# Reading a minibinder's interface on a RICIN domain

## The two sequences and the site

The target is a RICIN domain-containing protein from an unclassified *Kitasatospora*, and the binder is an 88-residue helical minibinder. RICIN domains typically adopt a β-trefoil fold, and many bind sugars.

Target sequence: MSLKKISKVAGALSAAAALAFTAAPSASAASGNQLQNQNGVCLGSQNGANDTHAIVWGCNGNPDQTWHAVFKGYDYTIVNGNGQCLGVNSGGQAMVWDCNGNLDQQWGVRAGSNGWNALVNANDGTCLGTQGGLSAPGTYAITWGCNGNSDQQWSSL

Starting binder sequence: MARRLSPEQERVLRADLEALRAASPETRRAVREALAILLRPGSAEEFRAREDEYMSLGRLGWALYRLQRAPPEERRAVVRRFQRVLDE

The predicted pose of the binder on its target:
């Protein structure tokens, strides 16, 4: 349960910035990385139009599971392979949408242990997780109170 | 000397201040107490021991988390803006 703080490299930046969500050159062909939670499933965008629920699924490397982060001064915008931004609707469901600059499309990183991180929505301070804490393929991604559980612990981008 | 916040940072800060104006009296009191801790020299461990509690304050909790990790001059300037709203 204990979240481990990360250290170092860009000490002037927050712990979130130390994870850097770097657009590493190794991701050049895929346009981004995968977000895998500690239960072993990956965030996907379903290749959908705007207002499409983000889900978790088996990690497969497809473009709908490809994400990259853009630093925005405090927090990050998380963008899929189609150029859409991860956001949260008023009901707490994670969605993809045209990038619009709103705070529901901005995500902070609270470093945990062993390279896992909470993704904190800037609009309301809730954390990205899965409905019911479940990992069945197709389970909706949602935000809710940050609790440190394995469904709320995500890989670095 | 602290430099100015970026336009993106300033937009987030203004939204935080609007949320503080709209917050319940209980939430405003909790934020006031957290800001007092943030301004005390050597208070980092005390603040971090309460961080899970602060995260229950929604966006204001996340703002407090960021302030603890900000450069000290920036932290002081931003805390003063929060305090001015609290004193309205």
């Amino acid at each position: 349960m204990s979240l481990k703080k990360i250290s170092k490299v860009a000490g002037a930046l927050s712990a979130a910035a130390a994870l850097a969500f770097t657009a590493a050159p190794s991701a050049s062909a895929a346009s981004g990385n995968q977000l895998q939670n500690q239960n072993g499933v990956c965030l996907g965008s379903q290749n959908g139009a705007n207002d499409t629920h983000a889900i978790v699924w088996g990690c497969n490397g497809n473009p709908d599971q490809t994400w990259h982060a853009v630093f925005k001064g405090y927090d990050y915008t998380i963008v899929n392979g189609n150029g859409q931004c991860l956001g949260v609707n008023s009901g707490g469901q994670a969605m993809v949408w045209d990038c619009n600059g709103n705070l529901d499309q901005q995500w902070g990183v609270r470093a945990g242990s062993n390279g896992w991180n909470a993704l904190v929505n800037a609009n309301d301070g809730t954390c990205l997780g899965t409905q019911g804490g479940l990992s069945a393929p197709g389970t909706y991604a949602i935000t809710w109170g940050c609790n440190g559980n394995s469904d709320q612990q995500w890989s670095s981008l | 000397m602290a430099r100015r916040l970026s336009p993106e940072q300033e937009r987030v800060l203004r939204a935080d201040l609007e949320a503080l104006r709209a917050a319940s009296p209980e939430t405003r009191r909790a934020v006031r107490e957290a800001l007092a801790i943030l301004l005390r020299p050597g208070s980092a461990e005390e603040f971090r021991a309460r961080e899970d509690e602060y995260m229950s304050l929604g966006r204001l909790g996340w703002a407090l988390y960021r302030l603890q990790r900000a450069p000290p001059e920036e932290r002081r300037a931003v805390v003063r803006r929060f305090q001015r709203v609290l004193d309205e």

No binding has been measured here: structures and outcomes alike are computed, and each effect on binding reflects how a structure prediction model scored the interface.

The starting binder lies across strands and loops of the target. Its helix 1 runs past the target's G73, Y74 and G101. Helix 3 offers two acids, E51 and D52, to the target's R110. Helix 4 brings R59 to N123 and D124, and W62 to D75, G108 and V120. Helix 5 reaches Y74 through E74. Each variant below is compared with the parent sequence, meaning the best binder so far.

## Helix 1 along the G73–Y74 loop

The first variant carries E8K+Q9H+E51Y+R59Q. Note re these four substitutions: together they are predicted to weaken affinity for the target greatly, so the parent sequence stays. In the parent, Q9 hydrogen-bonds through its side chain to the backbone of G73, E51 forms a salt bridge with R110, and R59 holds N123 and D124. The model finds no docked arrangement it trusts for the variant, so the new contacts can't be read. Losing the charges of E51 and R59 together may be part of the cause, but the four can't be separated.

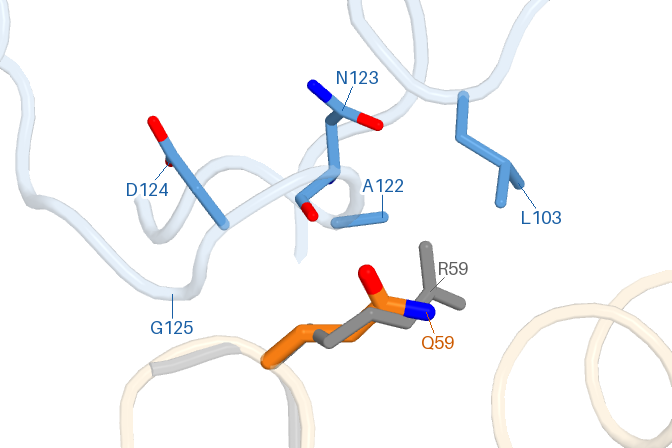
Binder substitution R59Q near the target's L103, A122, N123, D124 and G125, with the old side chain gray, the new one orange and target residues blue; the variant is laid onto the earlier design's pose. Here and below, any dashes link polar atoms that lie close in one sampled model; the text counts only contacts that most of the models share.

Next comes L5F+L17E, in the loop before helix 1 and in helix 1 itself. With L5F+L17E, the binder may well bind the target more avidly, by the model's prediction, and both substitutions are carried forward. Yet F5 only grazes the target's Y74, as L5 did, and position 17 has no lasting contact before or after. The one gain is elsewhere, where the binder's L13 now packs against Y74. The contacts don't show which substitution helps, or why.

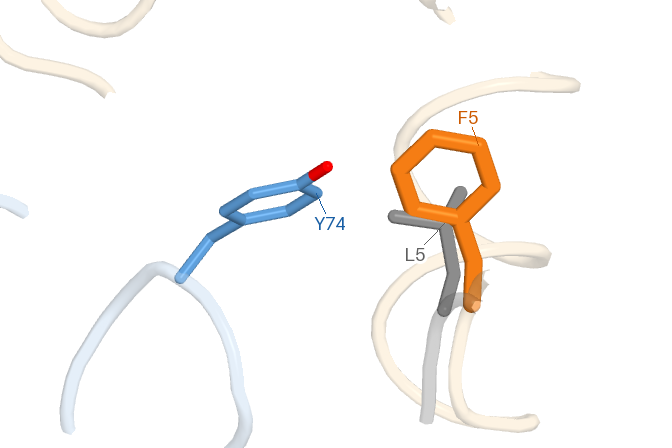
Binder substitution L5F beside the target's Y74.

The following variant is Q9Y+Y65Q, pairing helix 1 with helix 4. With Q9Y+Y65Q, this binder is predicted to grip the target much worse, and neither substitution is kept. In the parent, Q9 bonds to the backbone of G73 and lies against Y74, while Y65 packs on R110 and bonds to the backbone of A111. No trustworthy pose emerges for the variant. Tyrosine is much bulkier than glutamine, so crowding at position 9 is one possible reason, though Y65Q may contribute as much.

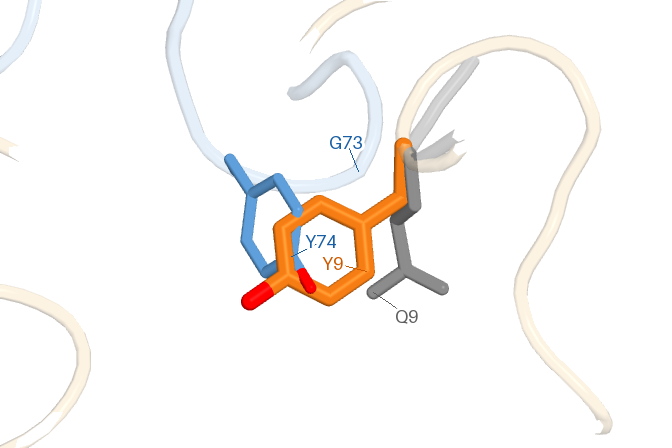
Binder substitution Q9Y near the target's G73 and Y74, with the variant laid onto the earlier design's pose.

Now E8M+R11K+A36E+V78Q. Swapped into the parent sequence, this set of changes is predicted to boost binding to the target, and all four go forward. On helix 1, E8 had scarcely met K72, whereas M8 packs against K72, G101 and Q106. R11 had only brushed G101; K11 bonds to its backbone and packs on L103. On helix 5, Q78 hydrogen-bonds to Y74, where V78 had little contact. Position 36 doesn't reach the target. The new contacts plausibly account for the gain as a group, but not one by one.

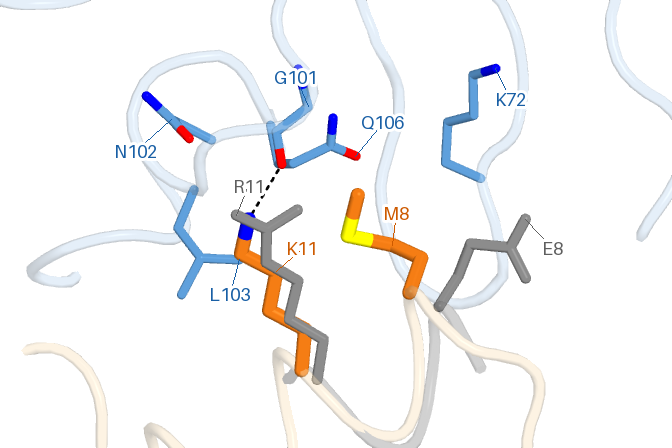
Binder substitutions E8M and R11K near the target's K72, G101, N102, L103 and Q106.

## Around Y74 and the G101–Q106 stretch

E74K is a single substitution on helix 5. Note re E74K: it is predicted to weaken affinity for the target severely, and E74 stays. In the parent, this glutamate hydrogen-bonds to the target's Y74. K74 makes no steady contact, and a new salt bridge between the binder's R66 and the target's D75 doesn't make up for it. The likely reason is the loss of an acidic partner for the tyrosine.

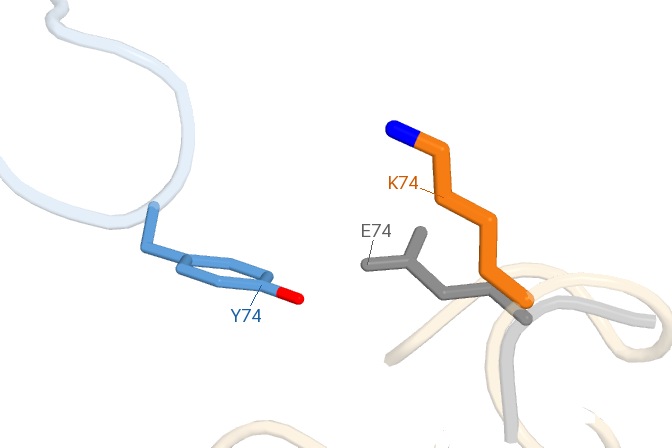
Binder substitution E74K beside the target's Y74.

M8R changes helix 1 alone. With M8R, the binder may well bind the target far less avidly, the model predicts, so M8 remains in the parent sequence. M8 had been packing on K72, G101 and Q106; with R8 the predicted pose is no longer reliable. A plausible reading is that a charged side chain is a poor substitute for a greasy one here, and arginine's positive charge would also sit near that of K72.

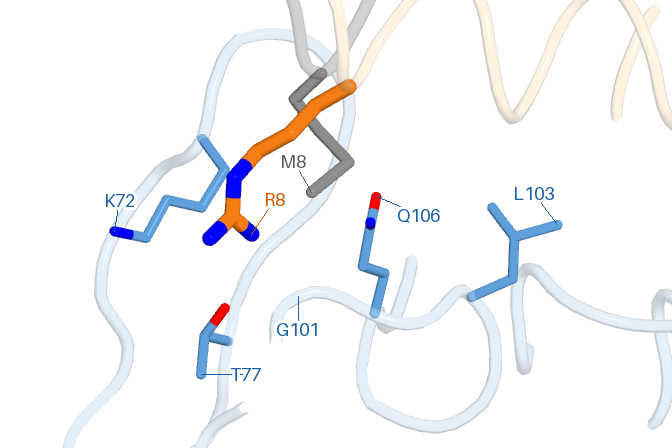
Binder substitution M8R near the target's K72, T77, G101, L103 and Q106.

The next variant combines K11Y+G58E+Y65N+R66L. With these four, this binder is predicted to grip the target far worse, and the parent is unchanged. It gives up K11's bond to the G101 backbone and its packing on L103, Y65's packing on R110, and R66's packing on Y74; G58 had barely met D124 and G125. The variant's pose is too uncertain to show what replaces them. Tyrosine lacks lysine's charge, which may matter at position 11, but no single change can be blamed.

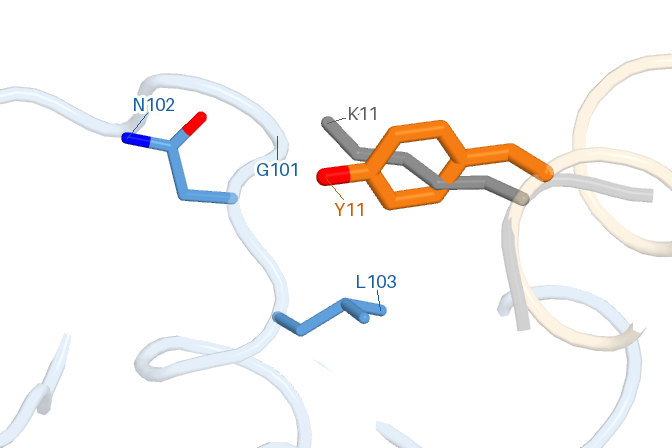
Binder substitution K11Y near the target's G101, N102 and L103, with the variant laid onto the earlier design's pose.

Then Q9R+K11Q+E51Y+R59K. Swapped into the parent sequence, this combination is predicted to impair binding to the target heavily, and none of it is kept. All four positions carry contacts in the parent: Q9 to G73 and Y74, K11 to G101 and L103, E51 to R110, and R59 to A122, N123 and D124. The model can't place the variant with confidence. Removing E51's negative charge probably costs the salt bridge, but the other three changes are just as open to suspicion.

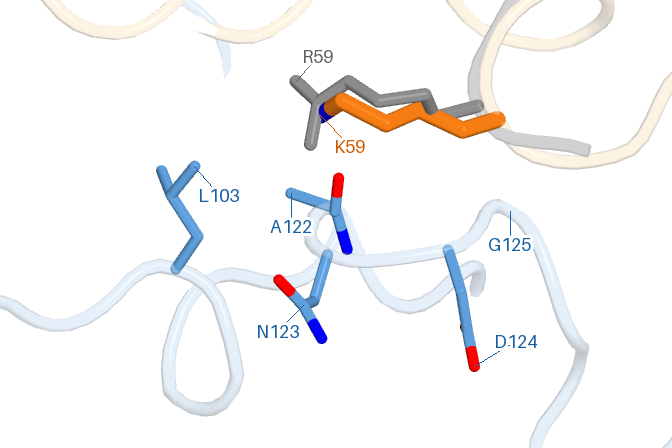
Binder substitution R59K near the target's L103, A122, N123, D124 and G125, with the variant laid onto the earlier design's pose.

## The A122–D124 loop and the backbone of G101

R59A tests helix 4 by itself. Note re R59A: it is predicted to weaken affinity for the target drastically, and R59 stays. The arginine's side chain bonds to the backbone of A122 and N123 and packs on D124, while its own backbone bonds to that of D124. Alanine's short side chain can't make those side-chain bonds, which probably explains why no dependable pose survives.

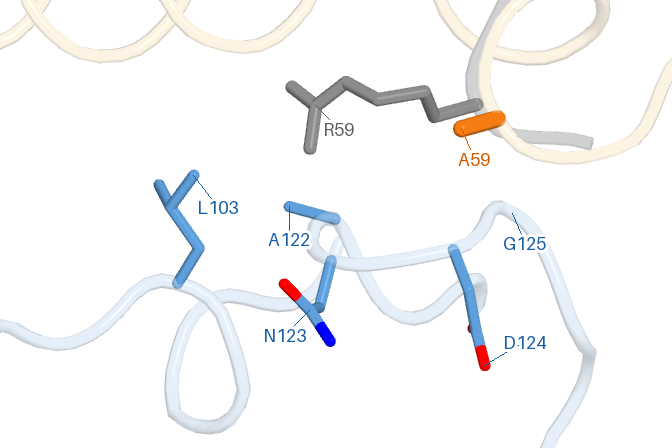
Binder substitution R59A near the target's L103, A122, N123, D124 and G125, with the variant laid onto the earlier design's pose.

K11L returns to helix 1. With K11L, the binder may well bind the target much less avidly, again as a prediction, and the parent keeps its lysine. The comparison is a clean one: L11 still packs on the target's L103, but the hydrogen bond to the backbone of G101 is gone. Leucine has no polar group in its side chain to make it, so that bond seems to matter more than the greasy contact.

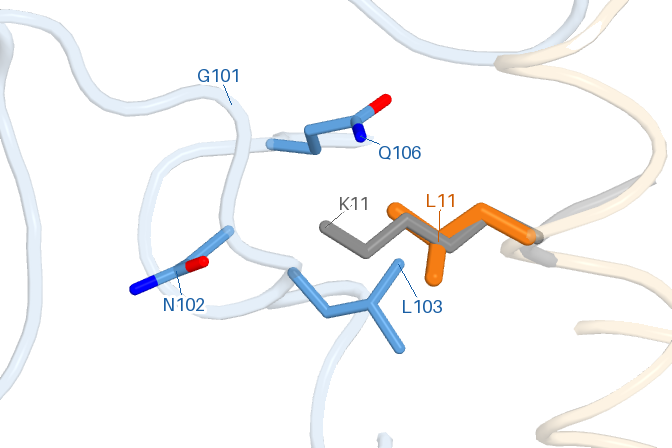
Binder substitution K11L near the target's G101, N102, L103 and Q106.

## The acidic pair facing R110

E51D keeps the charge on helix 3 but shortens the side chain. With E51D, this binder is predicted to grip the target worse, though not drastically so, and E51 is retained. The salt bridge with R110 disappears, and the binder's M55 shifts its packing from V120 to R110 and C146. Aspartate is probably too short to reach the arginine from this position.

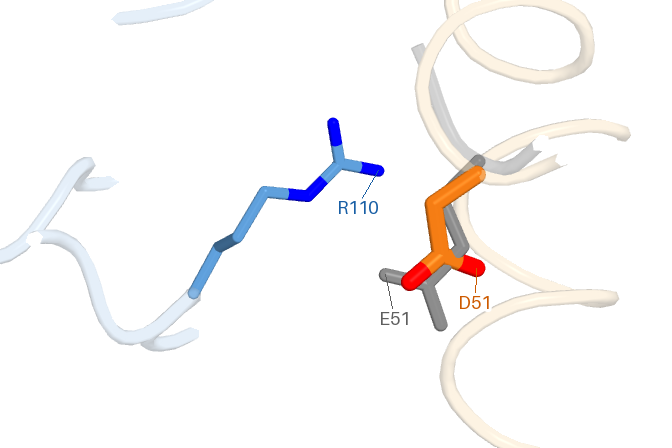
Binder substitution E51D beside the target's R110.

Q9A+E74D+R76S+V79L spans helices 1 and 5. Swapped into the parent sequence, these changes are predicted to impair binding to the target badly, and all are dropped. A9 still packs on Y74 but loses the bond to the backbone of G73. D74 no longer meets Y74, despite keeping its charge. Positions 76 and 79 touch nothing steadily in either version, and R66 gains a salt bridge with D75. The two lost hydrogen bonds are the likeliest reason, with their shares unknown.

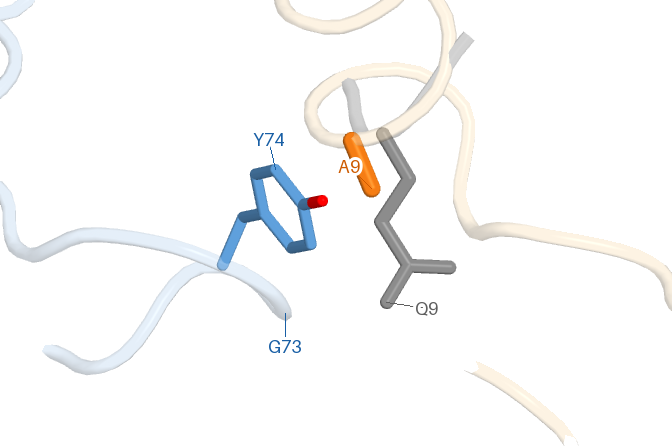
Binder substitution Q9A near the target's G73 and Y74.

D52Y+R66Y alters helices 3 and 4. Note re D52Y+R66Y: the pair is predicted to weaken affinity for the target sharply, and the parent stands. D52 had shared R110 with E51 through a salt bridge; Y52 merely grazes the target's L3 and K4. R66 had packed on Y74, whereas Y66 packs on R110 and A118 and bonds to the backbone of A111. The whole binder docks differently, so contacts can't be compared place by place. Loss of D52's negative charge may contribute.

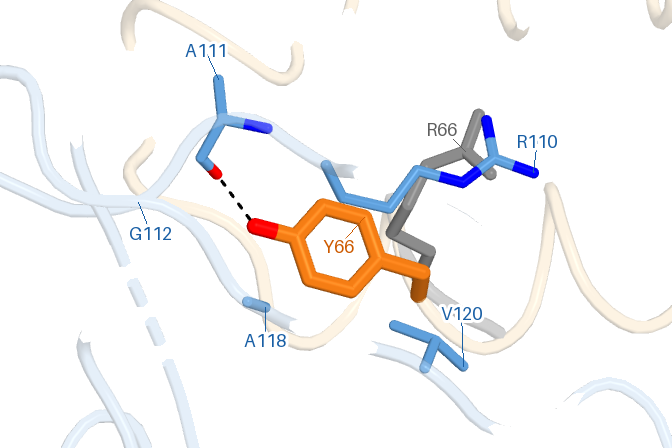
Binder substitution R66Y near the target's R110, A111, G112, A118 and V120, with the old binder laid onto the new pose.

## Helix 4 beside R110, and helix 1 again

Y65M is a lone substitution on helix 4. With Y65M, the binder may well bind the target more avidly, the model predicts, and M65 enters the parent sequence. Both the old and new side chains pack on the target's R110, so the local contact hardly changes. Elsewhere, the binder's M8 now also packs on G73. Methionine is slimmer than tyrosine and may let the helices settle a little better, but the contacts give only a hint of this.

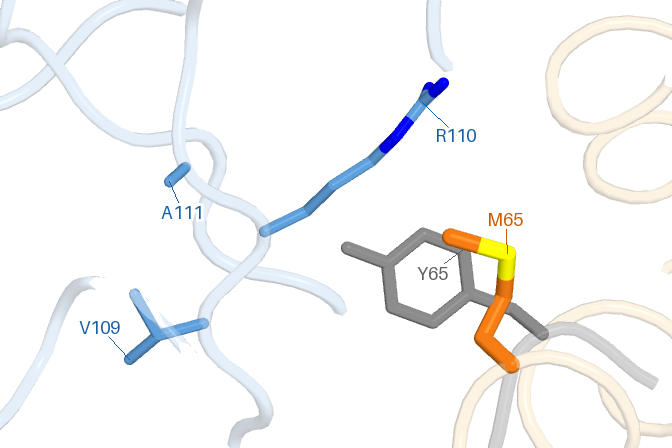
Binder substitution Y65M near the target's V109, R110 and A111.

M8E+I37D+P71S+Q78Y follows. With this set, the binder is predicted to grip the target far worse, and nothing is carried forward. M8 packs on G73, G101 and Q106 in the parent, and Q78 bonds to Y74; positions 37 and 71 make no steady contact. The model has no firm pose for the variant. Putting a charge where M8 packs is a plausible cause, but it isn't isolated.

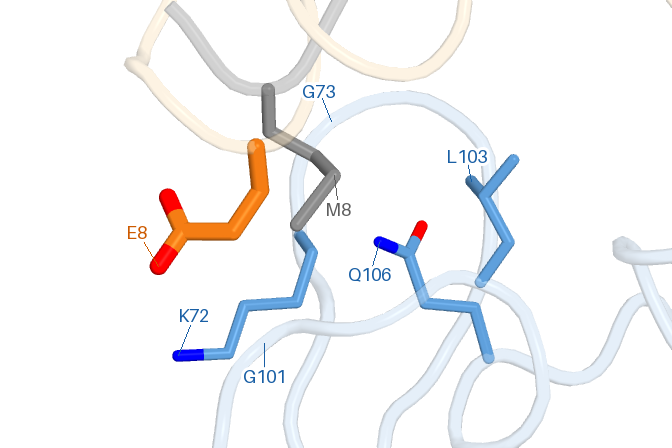
Binder substitution M8E near the target's K72, G73, G101, L103 and Q106.

Last is F5L+M8S+V12L+E51F. Swapped into the parent sequence, the four changes are predicted to impair binding to the target profoundly, and the parent survives. M8 gives way to a small polar serine, V12 had packed on Y74, and E51 loses the charge that pairs with R110; F5 had only grazed Y74. The resulting pose can't be trusted. Losing the E51 salt bridge is a likely contributor, among others.

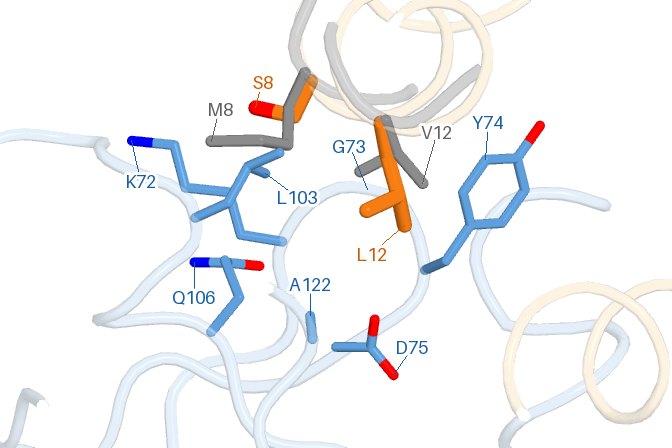
Binder substitutions M8S and V12L near the target's K72, G73, Y74, D75, L103, Q106 and A122, with the variant laid onto the earlier design's pose.

The best binder is therefore the one completed by Y65M. It carries L5F, E8M, R11K, L17E, A36E, Y65M and V78Q, and is predicted to bind far better than the starting design, with a confidently modelled interface.

Final binder sequence: MARRFSPMQEKVLRADEEALRAASPETRRAVREALEILLRPGSAEEFRAREDEYMSLGRLGWALMRLQRAPPEERRAQVRRFQRVLDE

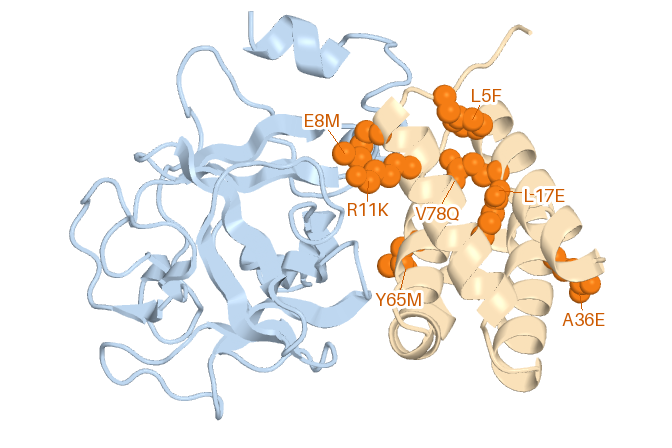
The whole final complex, with the target pale blue, the binder pale orange, and side chains that differ from the start shown as orange spheres.

## What this target wants from a binder

The predictions favor a helix 1 that is greasy at some points and polar at others. Position 8 suits methionine: arginine fails there alone, and lysine, glutamate and serine fail in company. Position 11 needs a side chain that can bond to the backbone of G101, as lysine does; leucine's packing alone isn't enough. Glutamine at position 9 looks valuable for reaching G73, though its replacements were never tested singly.

On helix 4, R59 is the anchor for the A122–D124 loop. Alanine fails there alone, and lysine and glutamine fail in combinations. Position 65 favors methionine over tyrosine against R110, while glutamine and asparagine appear only in failing groups.

For R110, the predictions favor acids on helix 3, with glutamate's length preferred to aspartate's at position 51. D52 probably helps too, but was changed only alongside R66. Near Y74, E74 is best left alone: lysine fails there by itself, and aspartate loses the contact within a failing group. Q78 adds a bond to Y74, with its own share of the benefit unproven.

What to avoid, then, is charge at position 8, a purely greasy side chain at position 11, and any trimming of R59 or E51.